# Editing a minibinder against an HNH nuclease domain-containing protein

The binder covers a largely hydrophobic surface formed by helices near the target's C-terminus, together with neighbouring loops and a little strand. The target is an HNH nuclease domain-containing protein from Lachnospiraceae, and the binder is a 73-residue minibinder with two helices.

Target sequence: MNTKGAAEMAIVLTNGQNYVKKSNFEGEKVYKTQDTTEAEEYCNISTAREKLMSAPGKLKGYYILCTDGEGKPKHRRKIYSKEERLHIYHKYHGRCALCGKPITYEELTLDHINPLYRGGTNSLNNIQAACFACNEFKANIKPEDFEQKIEEIFLYQTDKKHGKELRWKIVKKLLQGIM

Starting design: QNFQEPIWDFIETVLELLFDFERKLVRYLRRGDREALRQIFEDFEELKRQIREELRKLYEQYQEYIRERRRRQ

Predicted complex (target, then binder):
């Protein structure tokens, strides 16, 4: 059940002083405004990046900013350095935090434990290692491949919480036989 | 946004079903008669049906998530 409520978060382009202004039609020249209520709100970061790249000279010094619904900044997604990525990779012992499978450094994704839109931070304490499959779930997955990944996540997560409990040891094999 | 919250809800729901069955299993094994054995089998079949239905529902939620994600891109 993935629903979008009223936008409590906005994605805008700004240089810290001005914002890219709402367009009235496609192909309109890029205008700028200091009035945040006139700022163009993009539906995702990809769309904002396309706009930014469409006018590189005019938008020199502009960047993507995620704000709350009142135009105030919220935490934006951070680009982590190689040292920070290696720190997370080793902290999780080269394994996905969700399914427990080994991953190579190239397969590493960085996943916010508490998502930014729910008030999570970019601190490394709020970052976990995830494989691409767990972090993104690919389109057009066959039902049996989906079920296999869900079972892997279920077993790993439940073993972490309940692995020493007798009641879980009894029913664990039942789950593997049913799924 | 990602597809993790439905997975956590699924895990919690299914774990409750499994622990509910475990409690019944303990009671049936304490009885130890043929009727208790038949009850274990029937309840296990129902448990399988319930878990498979929850997995089917999760897959439908996943398909909707993928459609929504593609619409936004």
């Amino acid at each position: 059940m993935n629903t979008k409520g009223a936008a409590e978060m906005a994605i805008v382009l700004t240089n810290g002083q001005n914002y890219v202004k709402k367009s009235n039609f496609e192909g309109e020249k890029v205008y700028k405004t200091q009035d945040t209520t006139e700022a163009e709100e993009y539906c995702n970061i990809s769309t904002a990046r396309e706009k930014l790249m469409s006018a590189p000279g005019k938008l020199k010094g502009y960047y993507i900013l995620c704000t709350d619904g009142e135009g105030k900044p919220k935490h934006r997604r951070k680009i982590y350095s190689k040292e920070e990525r290696l720190h997370i990779y080793h902290k999780y012992h080269g394994r996905c935090a969700l399914c427990g499978k080994p991953i190579t450094y190239e397969e590493l994704t960085l996943d916010h434990i508490n998502p930014l839109y729910r008030g999570g931070t970019n601190s490394l304490n709020n970052i976990q290692a995830a494989c691409f499959a767990c972090n993104e779930f690919k389109a057009n997955i066959k039902p049996e491949d989906f079920e296999q990944k869900i079972e892997e996540i279920f077993l790993y997560q439940t073993d972490k919480k309940h692995g020493k409990e007798l009641r879980w040891k009894i029913v664990k094999k039942l789950l593997q036989g049913i799924m | 946004q990602n597809f993790q919250e439905p997975i956590w809800d699924f895990i919690e729901t299914v774990l409750e079903l499994l622990f509910d069955f475990e409690r019944k299993l303990v009671r049936y094994l304490r009885r130890g008669d043929r009727e208790a054995l038949r009850q274990i089998f029937e309840d296990f079949e129902e448990l399988k049906r319930q878990i498979r239905e929850e997995l089917r529902k999760l897959y439908e939620q996943y398909q909707e998530y993928i459609r929504e994600r593609r619409r936004r891109q």

Every structure and binding outcome here is computed, and none comes from a measurement. Each candidate is built from, and compared with, the best design so far, called the parent.

## Candidate 1

The edit is phenylalanine in place of Leu58, a residue in the binder's second helix that rests against target Phe146 and Ile150. Judged against the parent, it confers diminished predicted binding.

Phe58 keeps both partners, but contacts shift along the binder's first helix. Some form, while Ile7 loses target Ile150 and Trp8 loses target Ile153. The ring may be too bulky here, disturbing the packing around it. The parent stays.

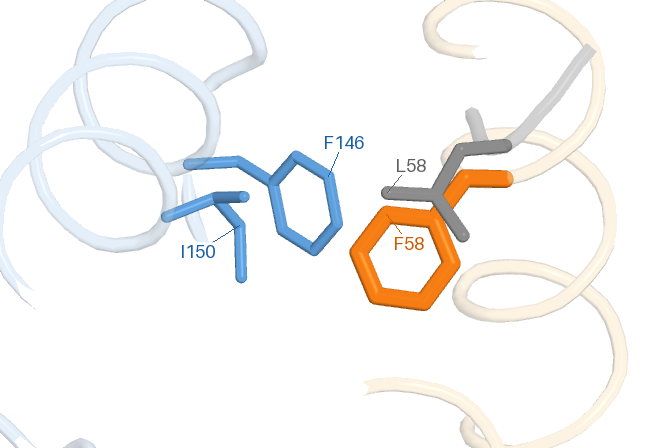
Phenylalanine in place of Leu58 beside target Phe146 and Ile150, with the old side chain gray, the new one orange and target residues blue. In every panel, a dashed line is a polar contact in that particular model; a bond that most other predictions lack is treated as absent in the text.

## Candidate 2

Leucine goes in place of Arg69, which lies late in the second helix and makes a salt bridge and a backbone hydrogen bond with target Glu136. The variant shows no real gain or loss in predicted binding.

Leu69 gives up those bonds and leans on target Lys138. The salt bridge may be worth little, as exposed ones often are, or the new packing may offset it. The edit is not kept.

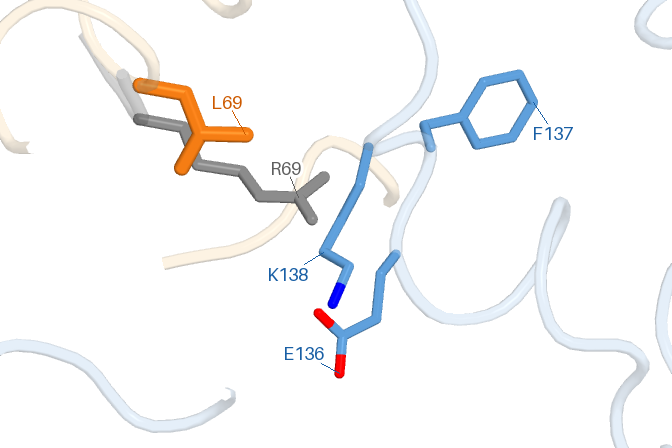
Leucine in place of Arg69, with target Glu136, Phe137 and Lys138.

## Candidate 3

This candidate has arginine in place of Lys24 in the first helix and histidine in place of Arg72 in the second. Neither original residue touches the target consistently. In the modelling, the pair appears to boost binding.

The new residues make no lasting contact either. Binder Ile11 gains target Gln157 and binder Trp8 loses target Ile153, but this hardly explains the result, and neither edit can be credited alone. Both pass into the new parent.

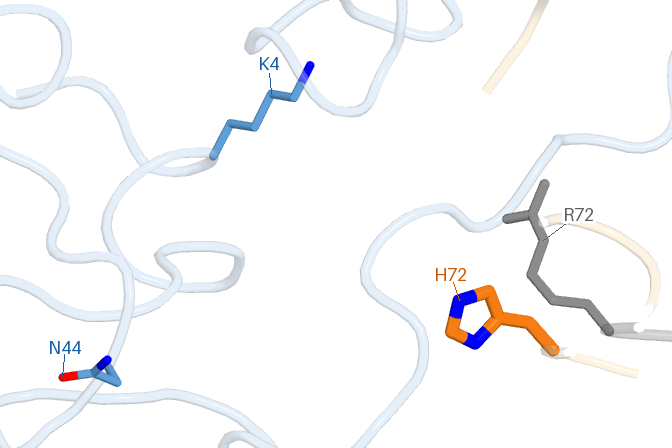
Histidine in place of Arg72, with target Lys4 and Asn44.

## Candidate 4

Proline goes in place of Leu15, which sits midway along the first helix against target Phe154, Thr158 and Trp168. In this binder, the edit reduces predicted binding.

Pro15 retains Phe154 and Trp168, while binder Tyr59 and Tyr62 lose hydrogen bonds to the target backbone. Proline lacks the amide hydrogen a helix needs, so it may distort the helix and shift distant contacts. The parent stays.

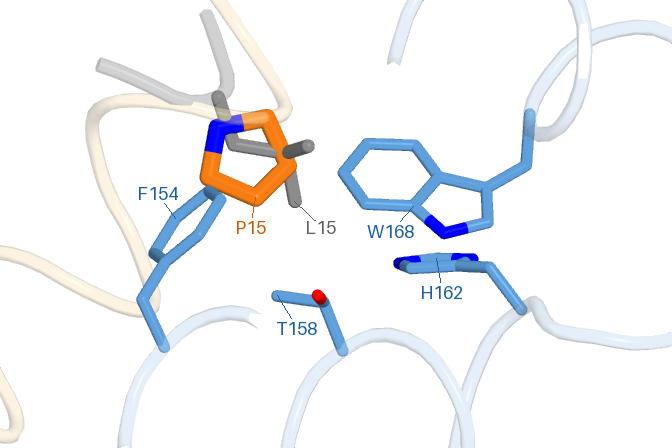
Proline in place of Leu15, with target Phe154, Thr158, His162 and Trp168.

## Candidate 5

The edit is tyrosine in place of Leu58, the second-helix residue lying against target Phe146 and Ile150. Compared with the parent, it is predicted to weaken binding.

Tyr58 touches the same residues and nothing changes elsewhere, so the contacts give no explanation. Taken with phenylalanine, the result suggests that an aromatic ring fits this site less comfortably than leucine. Leu58 remains.

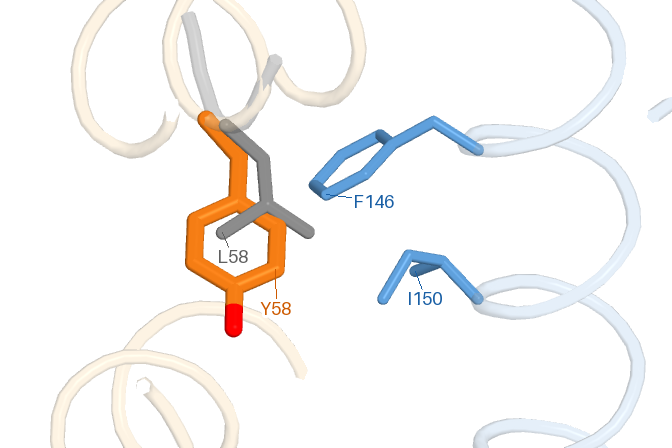
Tyrosine in place of Leu58, with target Phe146 and Ile150.

## Candidate 6

Tyrosine goes in place of Asn2, a loop residue that grazes target Asp111, and histidine in place of Leu15, which meets target Phe154, Thr158 and Trp168. The variant is predicted to bind worse and is dropped.

Tyr2 finds no regular partner. His15 keeps Phe154 and forms a hydrogen bond to Thr158, but leaves Trp168. A polar ring may be awkward in these largely nonpolar surroundings, although either edit could be responsible.

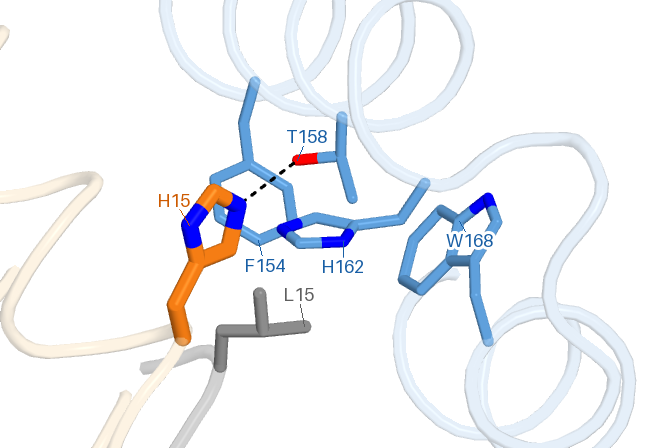
Histidine in place of Leu15, with target Phe154, Thr158, His162 and Trp168.

## Candidate 7

The edit is aspartate in place of Glu22, which lies against target Arg167 and Val171 from the first helix. In the modelling, it appears to compromise binding.

Asp22 keeps Val171 and forms a salt bridge with Arg167, which is no longer close to the like charge of binder Arg23. However, binder Phe19 loses its contact with Arg167. That loss, or aspartate's weaker tendency to form helices, may outweigh the better charge pairing. Glu22 remains.

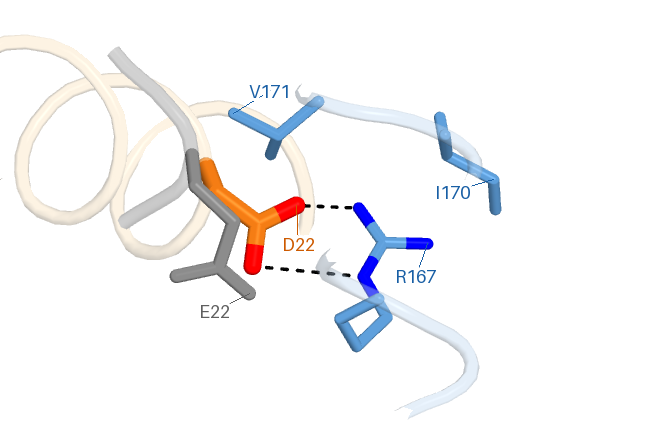
Aspartate in place of Glu22, with target Arg167, Ile170 and Val171.

## Candidate 8

The second helix takes serine in place of Leu55 and lysine in place of Arg69. Leu55 nestles among target Glu147, Ile150 and Met179, and Arg69 pairs with target Glu136. Together, the edits reduce predicted binding.

Ser55 only brushes Met179, and Lys69 has no stable partner. Since candidate 2 gives up the same salt bridge at no evident cost, the lost hydrophobic packing at 55 is the likelier cause, though it is not tested alone. Neither edit is kept.

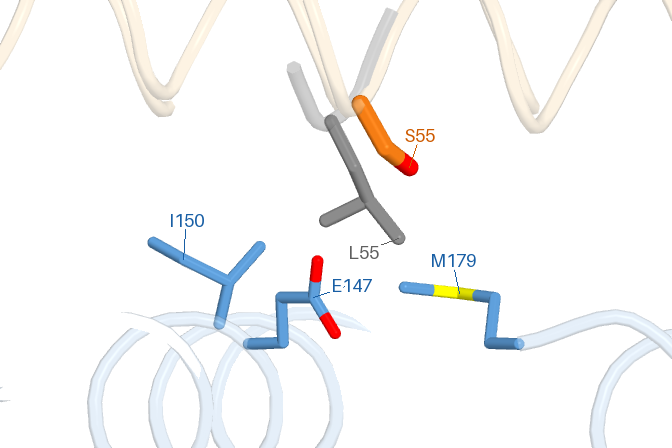
Serine in place of Leu55, with target Glu147, Ile150 and Met179.

## Candidate 9

Aspartate goes in place of Tyr62 and leucine in place of Gln63, both in the second helix. Tyr62 contacts target Phe137, Lys138, Ile141 and Phe146, with hydrogen bonds to the backbone of the first two, while Gln63 skims target Ala139 and Ile141. Judged against the parent, the pair confers diminished predicted binding.

Asp62 touches only Phe137 and Phe146, Leu63 rests on target Ala139, and binder Phe3 gains Phe137. Holding a charge against aromatic rings is probably costly, but the edits cannot be separated. The parent stays.

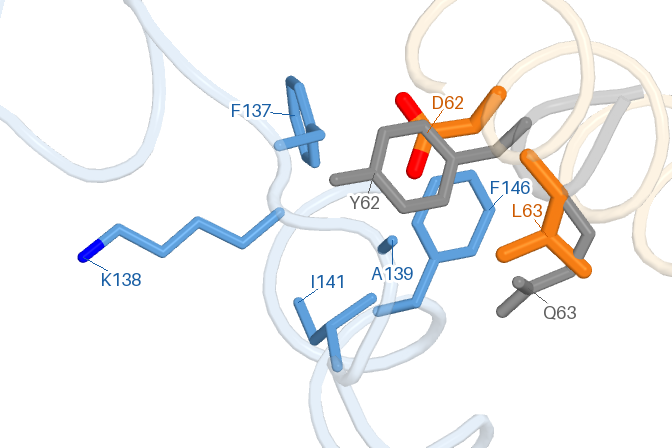
Aspartate in place of Tyr62 and leucine in place of Gln63, with target Phe137, Lys138, Ala139, Ile141 and Phe146.

## Candidate 10

The edit is leucine in place of Tyr62, whose ring lies by target Phe137, Ile141 and Phe146 and whose hydrogen bonds go to the backbone of target Phe137 and Lys138. The variant is predicted to bind better and becomes the parent.

Leu62 gives up the hydrogen bonds and contacts just Phe137 and Phe146, while binder Phe3 gains Phe137. Candidate 9 shows these same contacts with the opposite outcome, so the advantage probably lies in offering the target's rings a well-fitting nonpolar side chain.

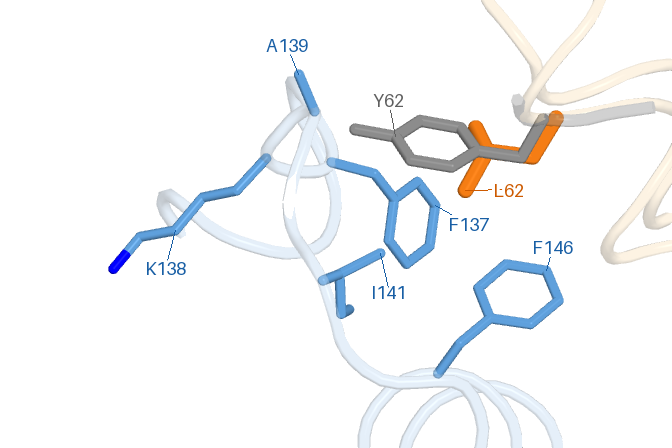
Leucine in place of Tyr62, with target Phe137, Lys138, Ala139, Ile141 and Phe146.

## Candidate 11

Proline goes in place of Phe21, which meets target Leu174 from the first helix, and isoleucine in place of Arg69, the partner of target Glu136. In the modelling, the pair appears to compromise binding.

Ile69 moves against target Pro115 and Tyr117. Pro21 comes away from the target, and binder Phe10, Glu22 and Leu47 also lose contacts. Because position 69 tolerates leucine, the missing ring and a disturbed helix at 21 are the more plausible, though unproven, cause. The parent stays.

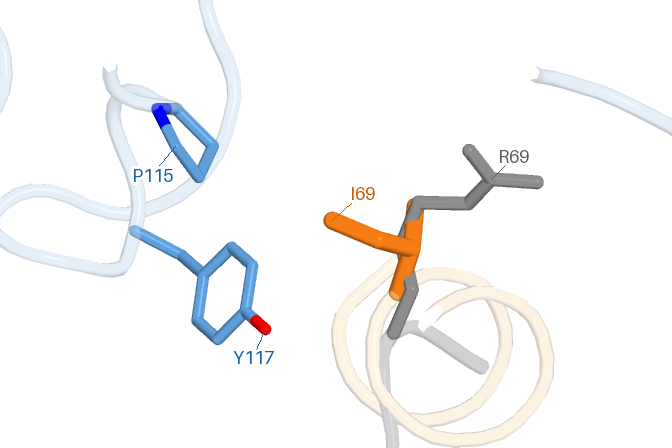
Isoleucine in place of Arg69 near target Pro115 and Tyr117, with the old binder laid onto the new pose.

## Candidate 12

The edit is tyrosine in place of Ile11, a first-helix residue touching target Phe154 and Gln157. In this binder, it lowers predicted binding.

Tyr11 adds target Ile153 and a hydrogen bond to the backbone of Phe154. Meanwhile, binder Ile7 loses Ile153 and binder Phe10 loses Phe154, so the larger residue seems to gain its contacts at its neighbours' expense. Ile11 remains.

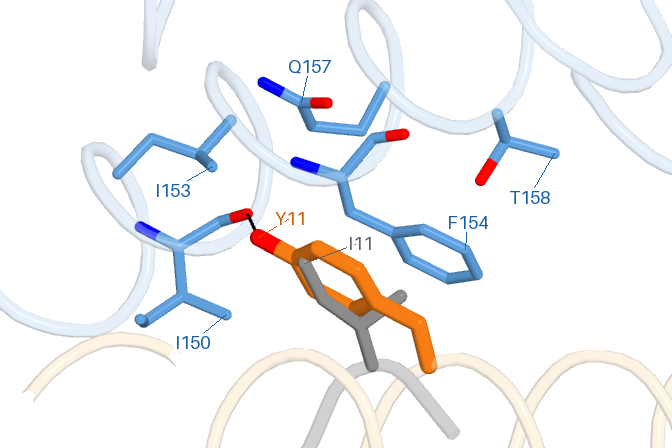
Tyrosine in place of Ile11, with target Ile150, Ile153, Phe154, Gln157 and Thr158.

## Candidate 13

Valine goes in place of Leu62, which sits against target Phe137 and Phe146. Relative to the parent, the edit confers greatly diminished predicted binding.

Val62 reaches only Phe146. Binder Ile7 also loses target Ile153, and binder Arg52 loses its hydrogen bond to the backbone of target Ile178. Being nonpolar is apparently not enough: valine is shorter than leucine and less suited to helices. Leu62 remains.

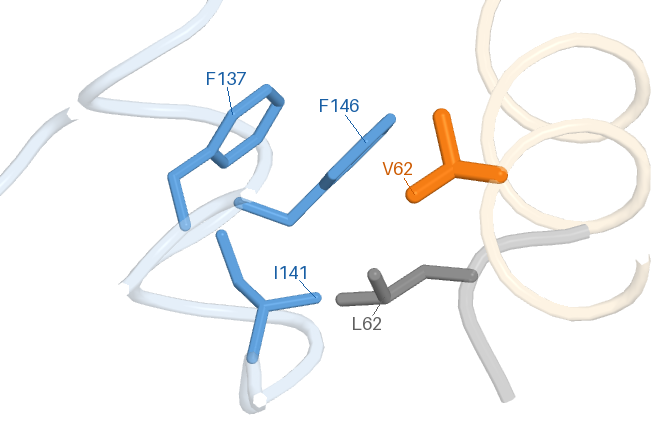
Valine in place of Leu62, with target Phe137, Ile141 and Phe146.

## Candidate 14

The second helix takes glutamate in place of Leu58, which contacts target Phe146 and Ile150, and tryptophan in place of Glu68, which has no consistent target partner. The variant is predicted to bind far worse and is dropped.

The binder shifts on the target. Glu58 keeps only Phe146, Trp68 reaches target Thr67 and Gly71, and binder Phe3, Gln4 and Phe10 lose contacts as others form. A charge at hydrophobic position 58, the new tryptophan, or both may drive the move.

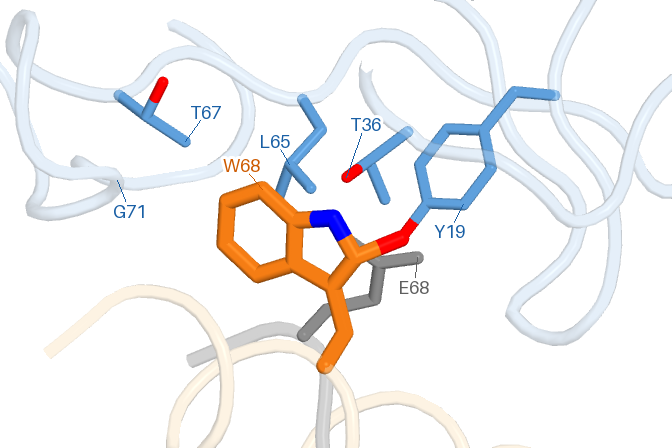
Tryptophan in place of Glu68 with target Tyr19, Thr36, Leu65, Thr67 and Gly71, the old binder being laid onto the new pose.

## Candidate 15

The edit is alanine in place of Leu15, the first-helix neighbour of target Phe154, Thr158 and Trp168. In the modelling, it appears to be about neutral for binding.

Ala15 makes only a glancing contact with Phe154, but binder Leu18 picks up that residue and binder Phe19 gains target His162, which may compensate. Alanine also favors helices. The earlier proline and histidine results therefore probably reflect something other than lost leucine contacts. The parent stays.

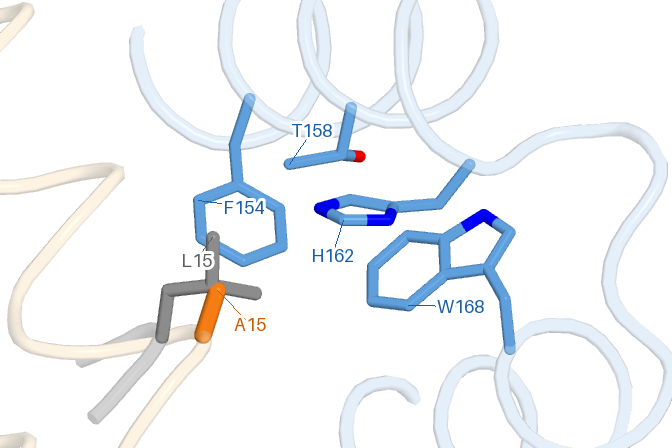
Alanine in place of Leu15, with target Phe154, Thr158, His162 and Trp168.

## The final design

The best design overall is candidate 10, which carries Arg24, Leu62 and His72. It is predicted to bind far better than the starting design, and its interface is modelled with confidence.

Final design: QNFQEPIWDFIETVLELLFDFERRLVRYLRRGDREALRQIFEDFEELKRQIREELRKLYEQLQEYIRERRRHQ

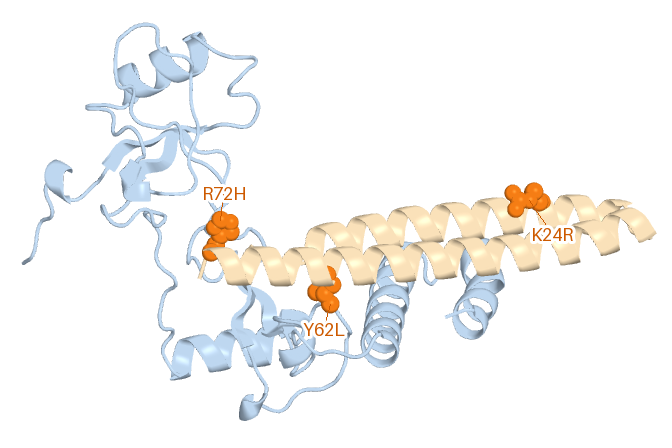
The whole final complex, with the target pale blue, the binder pale orange and the side chains that differ from the start as orange spheres.

## What this target wants from a binder

The predictions favor two unbroken helices presenting closely fitted hydrophobic side chains. In the binder's first helix, Ile7, Phe10, Ile11, Val14 and Leu15 cover the target patch around Ile150, Ile153 and Phe154, while Leu18, Phe19 and Phe21 reach target Trp168, Val171, Leu174 and Leu175. In the second, Phe44, Leu47 and Ile51 gather around target Ile178, and Leu55, Leu58, Tyr59 and Leu62 cover the surface around target Phe137, Phe146 and Ile150. Many of these positions are never edited, so their roles rest on contacts alone.

Among the binder residues tried, the predictions favor leucine at 58 and 62, probably leucine at 55, isoleucine at 11 and glutamate at 22. Position 15 accepts leucine or alanine, and position 69 arginine or leucine. Arg24 and His72 are favored as a pair, for reasons that remain unclear.

The predictions argue against aromatic rings at 58, tyrosine at 11, valine at 62 and proline within the first helix. Less certainly, they discourage polar or charged residues at 55, 58 and 62. On this surface, a nonpolar side chain of suitable size and shape appears to matter more than an extra hydrogen bond or salt bridge.